A glutamate on one strand of the target, a YceI family protein, is the most distinctive residue of this site: the starting nanobody's CDR2 gathers around it, hydrogen-bonding through backbone and side chain alike. Every structure and binding effect here is computed, and none has been measured.

Target sequence: MDKFFLLMLFMVPAIFAPAQDLHITRTGKIVFHAGTSLEDIDAANNEVASVINVKTGEIAFTVLIKSFHFKRALMEEHFNENYMESSKYPKSVFKGFITDIGNVNFSGDGSYKVTAEGDLTIHNITKRITVPAVITVTGGKIAATAGFKVKIADYNIKIPGVVADKISKEADIKIDCRYEQR

Starting nanobody: QVQLVESGGGLVQTGGSLRLSCAASGRTSSILAMGWFRQAPGKEREFVSSIGSSFGSTFYANSVKGRFTISRDNAKNTVYLQMNSLKAEDTAVYYCAANTRSRPYYRNEDSYDYWGQGTQVTVSS

Predicted complex (target, then binder):
């Protein structure tokens, strides 16, 4: 057996799957709507940090509350100071899994309906949630999108009575994260 | 290639606590998740809890949520199952399992390719 055959034999088993496990972003997007017919209340955060491990299906988000921006500065001030208490509770965090990550074919382009399950911490209150999501693979790049509702009272967020007509009891949340391989 | 050894089983009264340990050895860097399953007499083996190796994300069966806590000590390659408020229904042989294949479904026993021998937990009144 010549050198050529031996080298190929050793290289073939070592092909290996280099662990291209982690895909990250620090510029993920979250938008929410919490308005009523009396007032539109919309905010956007474009500095969301997120990581996904495509082998384990583990996914995490870190969301700085002060990175949410509103059209009106007074709304943003009330959001941070009165509702979220962002100096005291600066971050929201999600840590969990895409429970059916095995349905996603990362070898080619595609769009896959998946389920994320994990612990969501908002305002220092942690709740277990299950959220439908979509994983999209395009040109080897991964995107995750999801939409879900959060009841404000579930997270002990207190809304003053004088503005209660303007703020929905539920926030509609949309997530759009575009990842780069680490 | 991966060996799993459970310990910590035994006899305990209803309302009591036990902590199970599962020490992993061999090619532990290939482990993507570890979990606990249990089999009561006359029943099929069922999922209890699992933990991912990357971020330590956890799953629990509904029957154990709030009573059982899974945790991991990476330095010892050991996973623990803290079982509190034990009930007669928790009586079973508890098995540690490891997944070394990509894209695991952590609740599905078919995703786990290495298994321990099991440790008996008996909850008496």
């Amino acid at each position: 057996m010549d050198k050529f055959f031996l080298l190929m034999l050793f290289m073939v088993p070592a092909i290996f799957a280099p662990a291209q496990d982690l895909h990250i972003t620090r510029t993920g997007k979250i938008v929410f709507h919490a308005g009523t017919s009396l007032e539109d209340i919309d905010a956007a955060n474009n500095e969301v940090a997120s990581v996904i491990n495509v082998k384990t299906g583990e996914i995490a988000f870190t969301v700085l509350i002060k990175s949410f921006h509103f059209k009106r500065a007074l709304m943003e001030e009330h959001f941070n100071e009165n509702y979220m208490e962002s100096s005291k509770y600066p971050k929201s965090v999600f840590k969990g899994f895409i429970t059916d990550i095995g349905n996603v074919n990362f070898s080619g382009d595609g769009s896959y309906k998946v389920t994320a399950e994990g612990d969501l911490t908002i305002h220092n209150i942690t709740k277990r949630i299950t959220v439908p999501a979509v994983i999209t693979v395009t040109g080897g790049k991964i995107a995750a999108t999801a939409g879900f509702k959060v009841k404000i009272a579930d997270y002990n967020i207190k809304i003053p009575g004088v503005v209660a007509d303007k703020i929905s009891k539920e926030a509609d949340i949309k997530i759009d994260c575009r990842y780069e391989q680490r | 290639q991966v060996q799993l050894v459970e310990s910590g089983g035994g006899l305990v009264q209803t309302g009591g606590s036990l902590r199970l340990s599962c020490a992993a050895s061999g090619r532990t860097s290939s482990i993507l998740a570890m979990g606990w399953f249990r089999q009561a007499p006359g029943k099929e083996r069922e999922f209890v809890s699992s933990i991912g190796s990357s971020f330590g994300s956890t799953f629990y069966a509904n029957s154990v949520k709030g009573r059982f806590t899974i945790s991991r000590d990476n330095a010892k390659n050991t996973v623990y199952l803290q079982m509190n408020s034990l009930k007669a229904e928790d009586t079973a042989v508890y098995y540690c399992a490891a997944n070394t294949r990509s894209r695991p479904y952590y609740r599905n026993e078919d995703s786990y390719d290495y298994w321990g021998q099991g440790t008996q937990v008996t909850v008496s009144s």

Numbering runs sequentially along each chain, which makes that glutamate Glu58. Near it, the binder's Phe55 lies against a hydrophobic patch and Phe59 rests on target Phe97, while CDR3 reaches target Thr56 and the stretch from Asp100 to Asn103.

## Mutant 1: positions 103 and 106

Predicted affinity for the target decreases with Arg103→Asn and Tyr106→Pro. In the starting design, Arg103 lies against target Ile101, while Tyr106 contacts target Thr56 and Phe97 and hydrogen-bonds to the Thr56 backbone. The mutant cannot be placed reliably. Losing the tyrosine's ring and hydroxyl is a plausible cause, though either mutation could contribute.

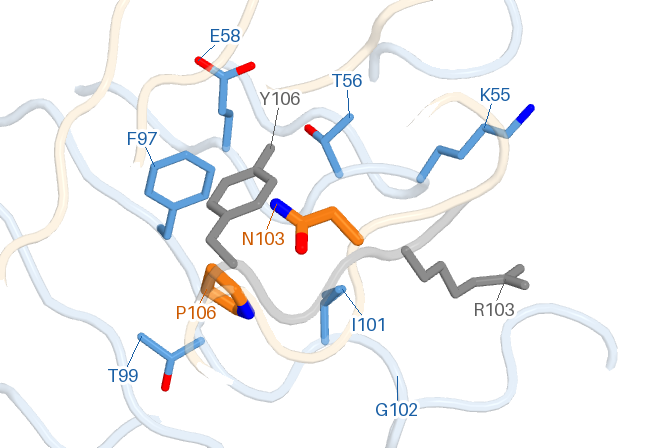
Arg103→Asn and Tyr106→Pro, with old side chains gray, new ones orange, and target residues, including Thr56, Phe97 and Ile101, blue. Each close-up shows one of several predicted models, with close polar atoms joined by dashes; the text follows the consensus of the predictions, so the two can differ.

## Mutant 2: positions 55 and 110

As a variant of the running best, Phe55→Leu with Asp110→Ser is a stronger predicted binder, and both mutations carry forward. Leucine gives up the ring's contact with target Leu22 but still meets Val51, Glu58 and Ile59, keeping the backbone hydrogen bonds to Glu58 and Lys95. A smaller hydrophobe seems sufficient here. Binder position 110 makes no lasting contact in either form, so the contacts leave the gain unexplained.

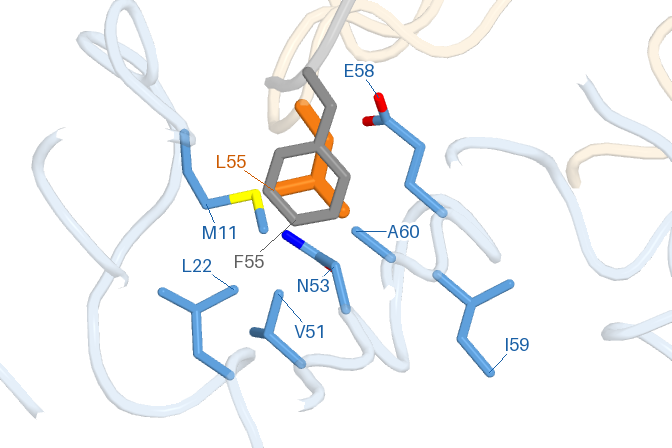
Phe55→Leu beside target Leu22, Val51, Glu58 and Ile59.

## Mutant 3: positions 55 and 106

Leu55→Asp with Tyr106→Leu is likely a major setback. No dependable binding arrangement emerges. Aspartate would put a negative charge where leucine meets target Val51, Ile59 and the already acidic Glu58, and Leu106 cannot make the tyrosine's side-chain hydrogen bond to target Thr56. Both could be costly.

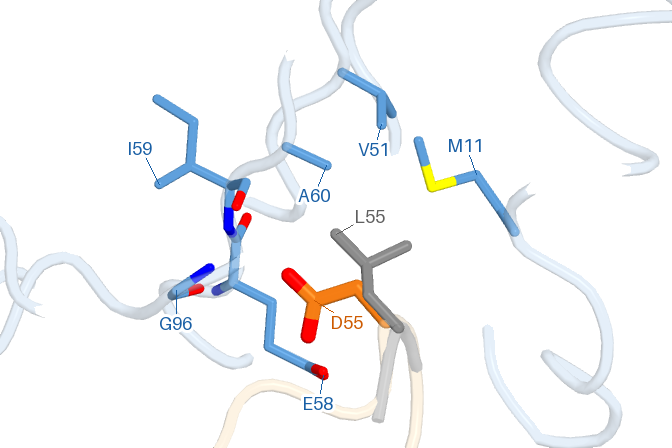
Leu55→Asp laid onto the earlier design's pose, near target Val51, Glu58 and Ile59.

## Mutant 4: positions 99 and 104

With Asn99→Ile and Pro104→Val, predicted affinity probably rises above the running best, and both are kept. Pro104 rests on target Thr56 and Ile101; valine retains Ile101 and adds a main-chain hydrogen bond with Gly102. Replacing proline frees an amide and loosens the backbone, which may allow that bond. Binder Ser53 also gains a backbone bond to target Glu58. Position 99 has no steady contact before or after, so any contribution is presumably indirect.

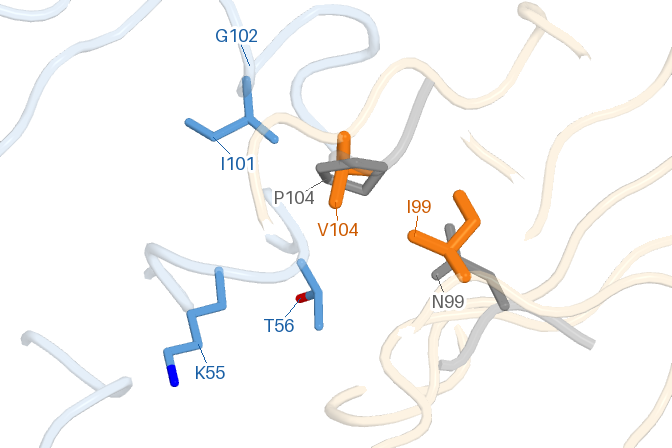
Pro104→Val and Asn99→Ile, with target Thr56, Ile101 and Gly102.

## Mutant 5: positions 103 and 109

Arg103→Gly with Glu109→Pro is predicted to help binding, and this becomes the running best. Arginine by now only brushes target Gly102, glycine grazes Lys55 and Gly102, and position 109 holds no contact either way. Elsewhere, binder Thr58 gains a hydrogen bond to target Arg128, Tyr60 settles against that arginine, and Ser102 meets target Lys55, while Val104 leaves target Ile101. The mutations may act by changing the shapes CDR3 prefers.

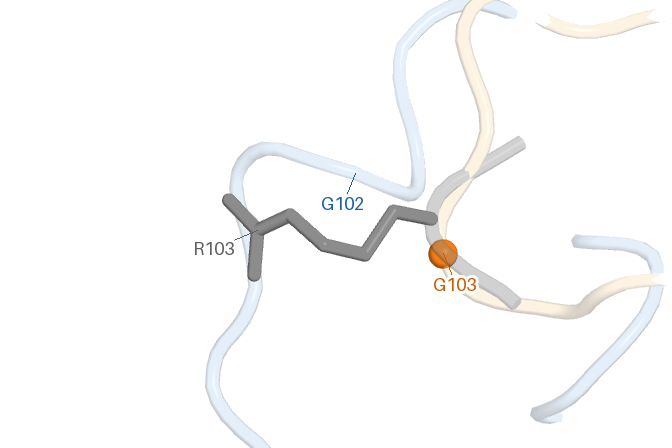
Arg103→Gly beside target Gly102.

## Mutant 6: positions 32 and 59

Computed affinity decreases sharply with Leu32→Ser and Phe59→Lys. Leu32 normally covers target Thr56, and Phe59 spans target Phe97, Thr99 and Glu117. Lysine might in principle pair with that glutamate, but no convincing complex forms. Removing two nonpolar contacts at once may cost too much.

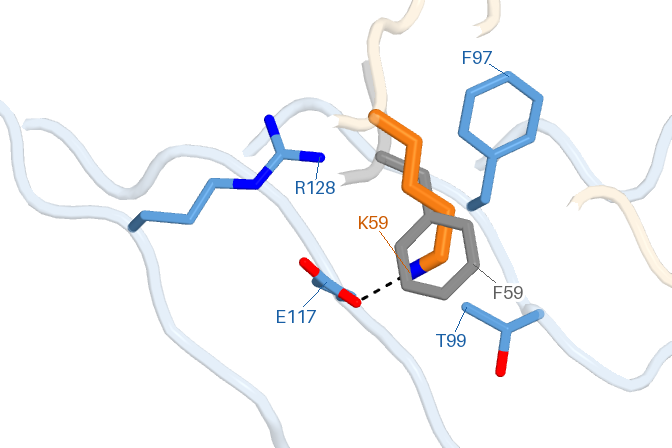
Phe59→Lys near target Phe97, Thr99, Glu117 and Arg128.

## Mutant 7: positions 54 and 102

Ser54→Asn with Ser102→Trp makes a far weaker predicted binder than the running best. Ser54 sits against target Asn53, hydrogen-bonding to it and, through its backbone, to Glu58; Ser102 touches target Lys55. Both replacements are larger, so crowding is plausible, but the mutant's placement is too uncertain to show it.

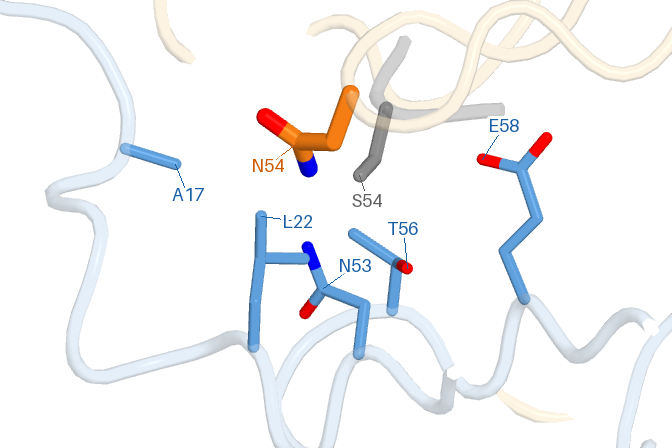
Ser54→Asn near target Leu22, Asn53 and Glu58.

## Mutant 8: positions 54 and 105

Ser54→Pro with Tyr105→Asn is likely a severe setback. Proline has neither serine's hydroxyl for target Asn53 nor a backbone NH to offer Glu58. Tyr105 lies across target Asp100, Gly102 and Asn103, hydrogen-bonding to the latter two, and asparagine probably lacks that reach. With both loops disturbed, the nanobody finds no well-defined position.

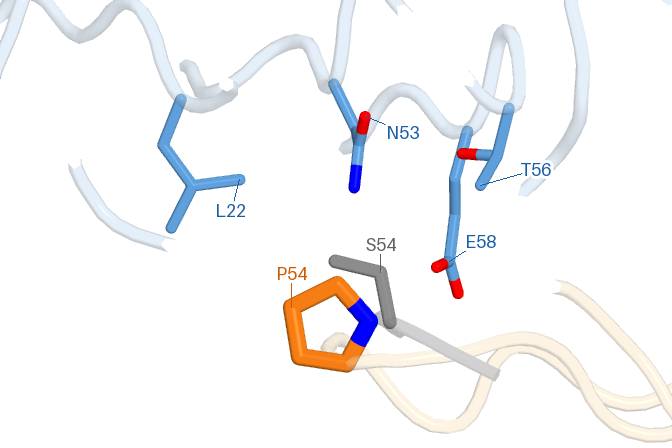
Ser54→Pro beside target Asn53, Thr56 and Glu58.

## Mutant 9: positions 51 and 54

With Ile51→Gln and Ser54→Tyr, modelled affinity probably sinks far below the running best. Tyrosine spreads over target Leu22, Val51, Asn53 and Glu58 and keeps the backbone bond, but the hydrogen bond to Asn53 disappears. Binder Tyr60 also leaves target Arg128. Position 51 only skims target Phe97 in either form, though glutamine could unsettle the nanobody's own packing. The added contact apparently cannot make up for these changes.

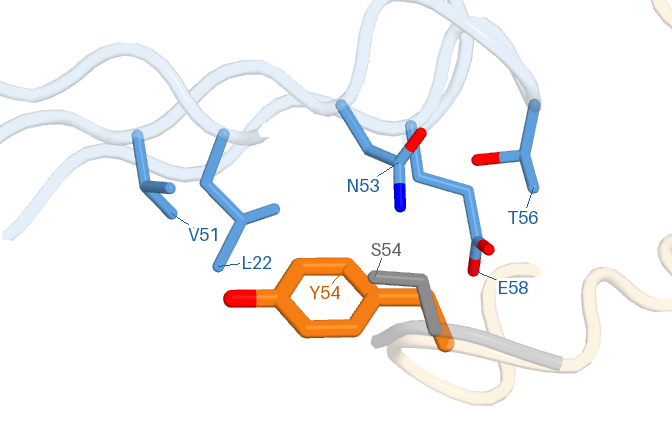
Ser54→Tyr against target Leu22, Val51, Asn53 and Glu58.

## Mutant 10: positions 32 and 59

Leu32→Gly with Phe59→Met is roughly neutral for predicted binding, and the running best stands. Methionine reaches the same target residues as the ring, Phe97, Thr99 and Glu117, suggesting that aromaticity is dispensable. Glycine leaves only a faint touch on target Thr56 and Glu58. Perhaps in compensation, binder Val104 gains a main-chain bond with target Ile101, and Arg107 recovers the salt bridge to target Glu117 seen in the starting design.

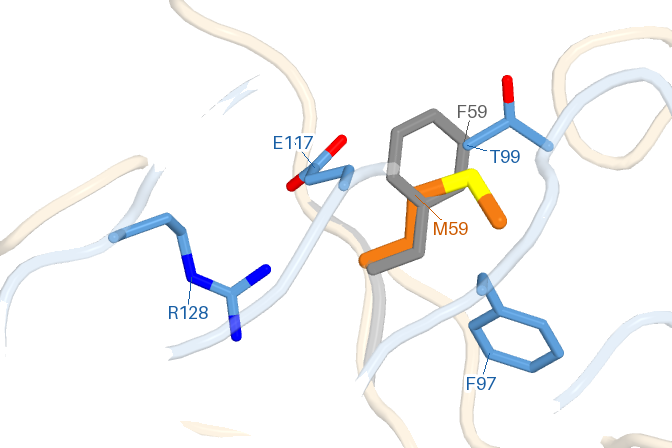
Phe59→Met beside target Phe97, Thr99 and Glu117.

## Mutant 11: positions 52 and 56

Predicted affinity decreases steeply with Gly52→Ile and Gly56→Arg. Gly52 lightly touches target Glu58 and Phe97, and the Gly56 backbone hydrogen-bonds to Glu58. The mutant has no trustworthy fit. Glycine permits close approaches and unusual backbone angles, either of which this turn may need.

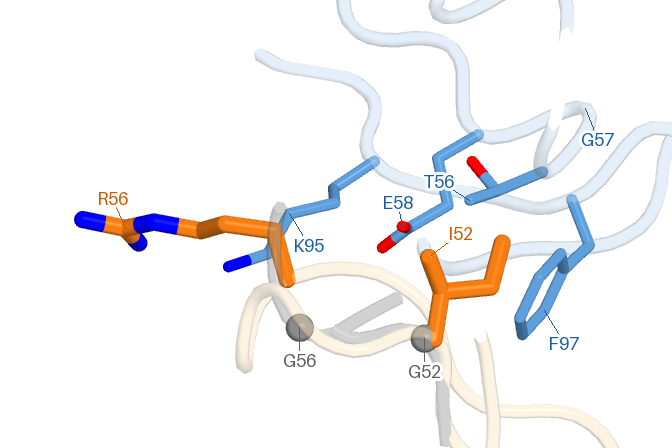
Gly52→Ile and Gly56→Arg laid onto the earlier design's pose, near target Glu58, Lys95 and Phe97.

## Mutant 12: the same glycines

As a variant of the running best, Gly52→Glu with Gly56→Ser is a much weaker predicted binder. Again the complex is poorly defined. Glutamate would bring like charge toward target Glu58, but since the previous pair also fares badly, restricted space or backbone geometry is the simpler inference. Neither mutant shows which glycine matters more.

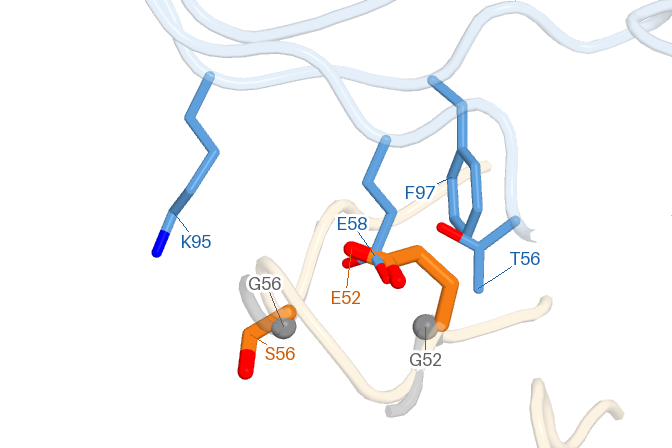
Gly52→Glu and Gly56→Ser overlaid on the earlier design's pose, with target Thr56, Glu58 and Phe97.

## Mutant 13: positions 57 and 103

Ser57→Lys with Gly103→Asn is likely a large setback. Ser57 nestles against target Glu58, Gly96 and Phe97, hydrogen-bonding to both Glu58 and the Gly96 backbone, whereas Gly103 hardly meets the target. A long lysine probably cannot reproduce that compact bridge, although there is no reliable mutant structure to confirm it.

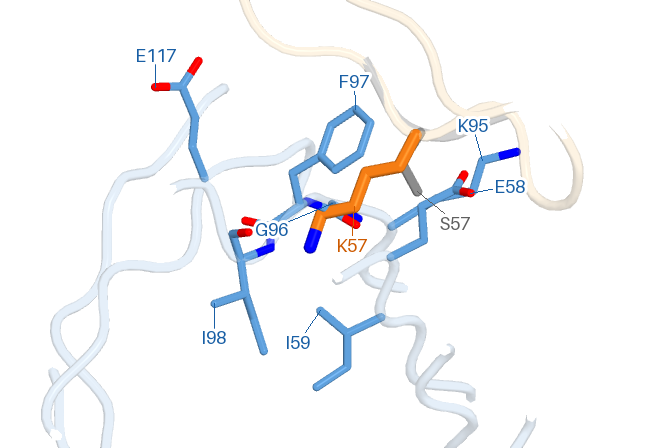
Ser57→Lys laid onto the earlier design's pose, among target Glu58, Gly96 and Phe97.

## Mutant 14: positions 57 and 103 again

With Ser57→Ala and Gly103→Phe, computed affinity probably sinks far below the running best. Alanine keeps only the backbone bond to target Glu58, phenylalanine lands on target Asp100, Gly102 and Asn103, and the nanobody shifts. New contacts form with target Gly96, Phe97 and Gly102, but binder Leu55 loses its bond to target Lys95, and Thr58 its bonds to target Arg128. The missing hydroxyl may loosen CDR2, the new ring may displace it, or both.

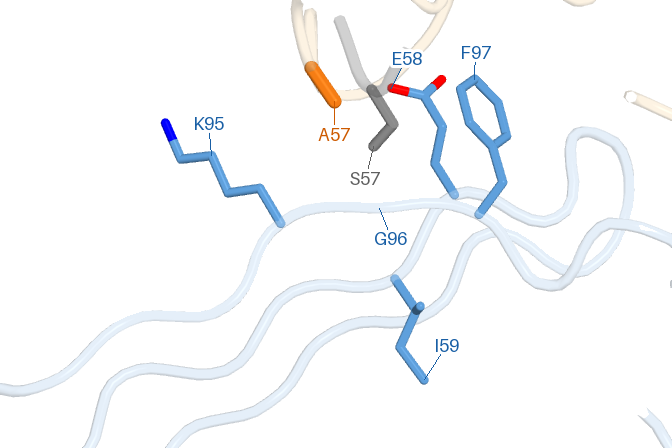
Ser57→Ala beside target Glu58, Gly96 and Phe97.

## Mutant 15: positions 59 and 104

Phe59→Leu with Val104→Ile is expected to help binding, and both join the running best. Leucine preserves the contacts with target Phe97, Thr99 and Glu117. Ile104 keeps the main-chain bond with target Gly102 and adds one with Ile101. Binder Arg107 regains its salt bridge to target Glu117, while Ser102 leaves target Lys55. The bridge also returns in the Met59 mutant, hinting that a nonaromatic side chain leaves it room, though neither mutation is tested alone.

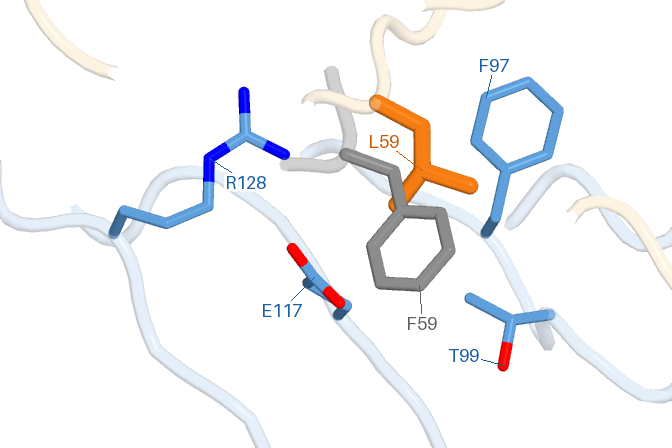
Phe59→Leu against target Phe97, Thr99 and Glu117.

## Mutant 16: positions 32 and 59

Predicted affinity decreases with Leu32→Asn and Leu59→Tyr. Each keeps its target neighbours: Lys55 and Thr56 for position 32, and Phe97, Thr99 and Glu117 for position 59. However, binder Arg107 loses its salt bridge to Glu117. That fits the idea of a ring interfering with the pair, though the more polar Asn32 may share the blame.

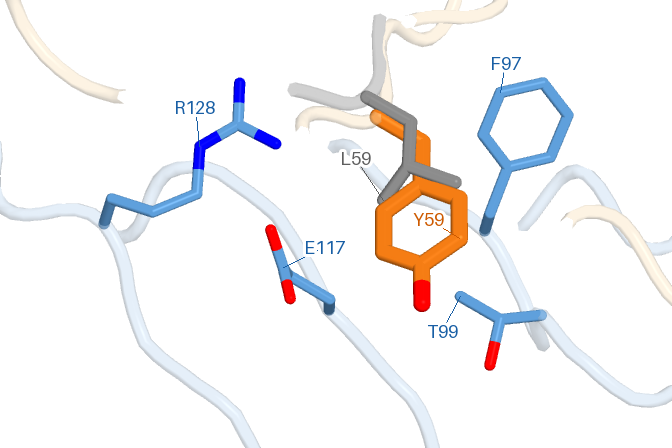
Leu59→Tyr near target Phe97, Thr99, Glu117 and Arg128.

## The overall best design

Mutant 15 is the best design, with far better predicted binding than the start and a confidently modelled interface. It carries Phe55→Leu, Phe59→Leu, Asn99→Ile, Arg103→Gly, Pro104→Ile, Glu109→Pro and Asp110→Ser.

Final nanobody: QVQLVESGGGLVQTGGSLRLSCAASGRTSSILAMGWFRQAPGKEREFVSSIGSSLGSTLYANSVKGRFTISRDNAKNTVYLQMNSLKAEDTAVYYCAAITRSGIYYRNPSSYDYWGQGTQVTVSS

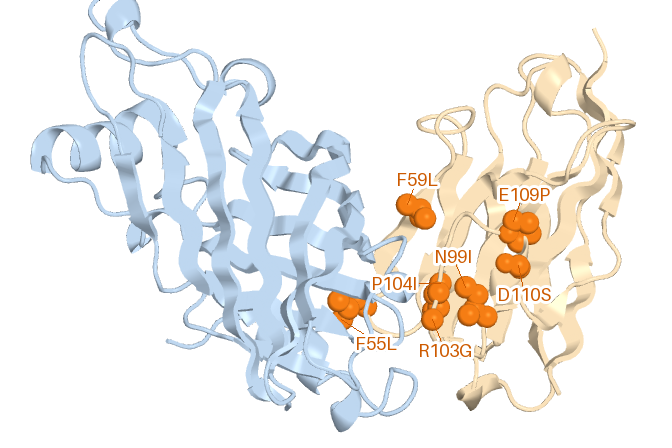
The whole final complex, with the target pale blue, the binder pale orange, and side chains that differ from the start as orange spheres.

The predictions favor a compact CDR2 around target Glu58, with glycines at 52 and 56 and serines at 54 and 57 whose hydroxyls reach target Asn53, Glu58 and Gly96. They favor moderate hydrophobes alongside: leucine at 55 for target Val51 and Ile59, at 59 for Phe97, and at 32 for Thr56.

In CDR3, the preferred combination is glycine at 103, a branched hydrophobe at 104 whose backbone pairs with target Ile101 and Gly102, tyrosines at 105 and 106 for packing and hydrogen bonding, and arginine at 107 for target Glu117. Because the mutations come in pairs, single-position rules remain inferences. Still, the predictions argue against adding bulk or proline at CDR2's glycines and serines, placing charge at 55 or 59, and removing either of those tyrosines.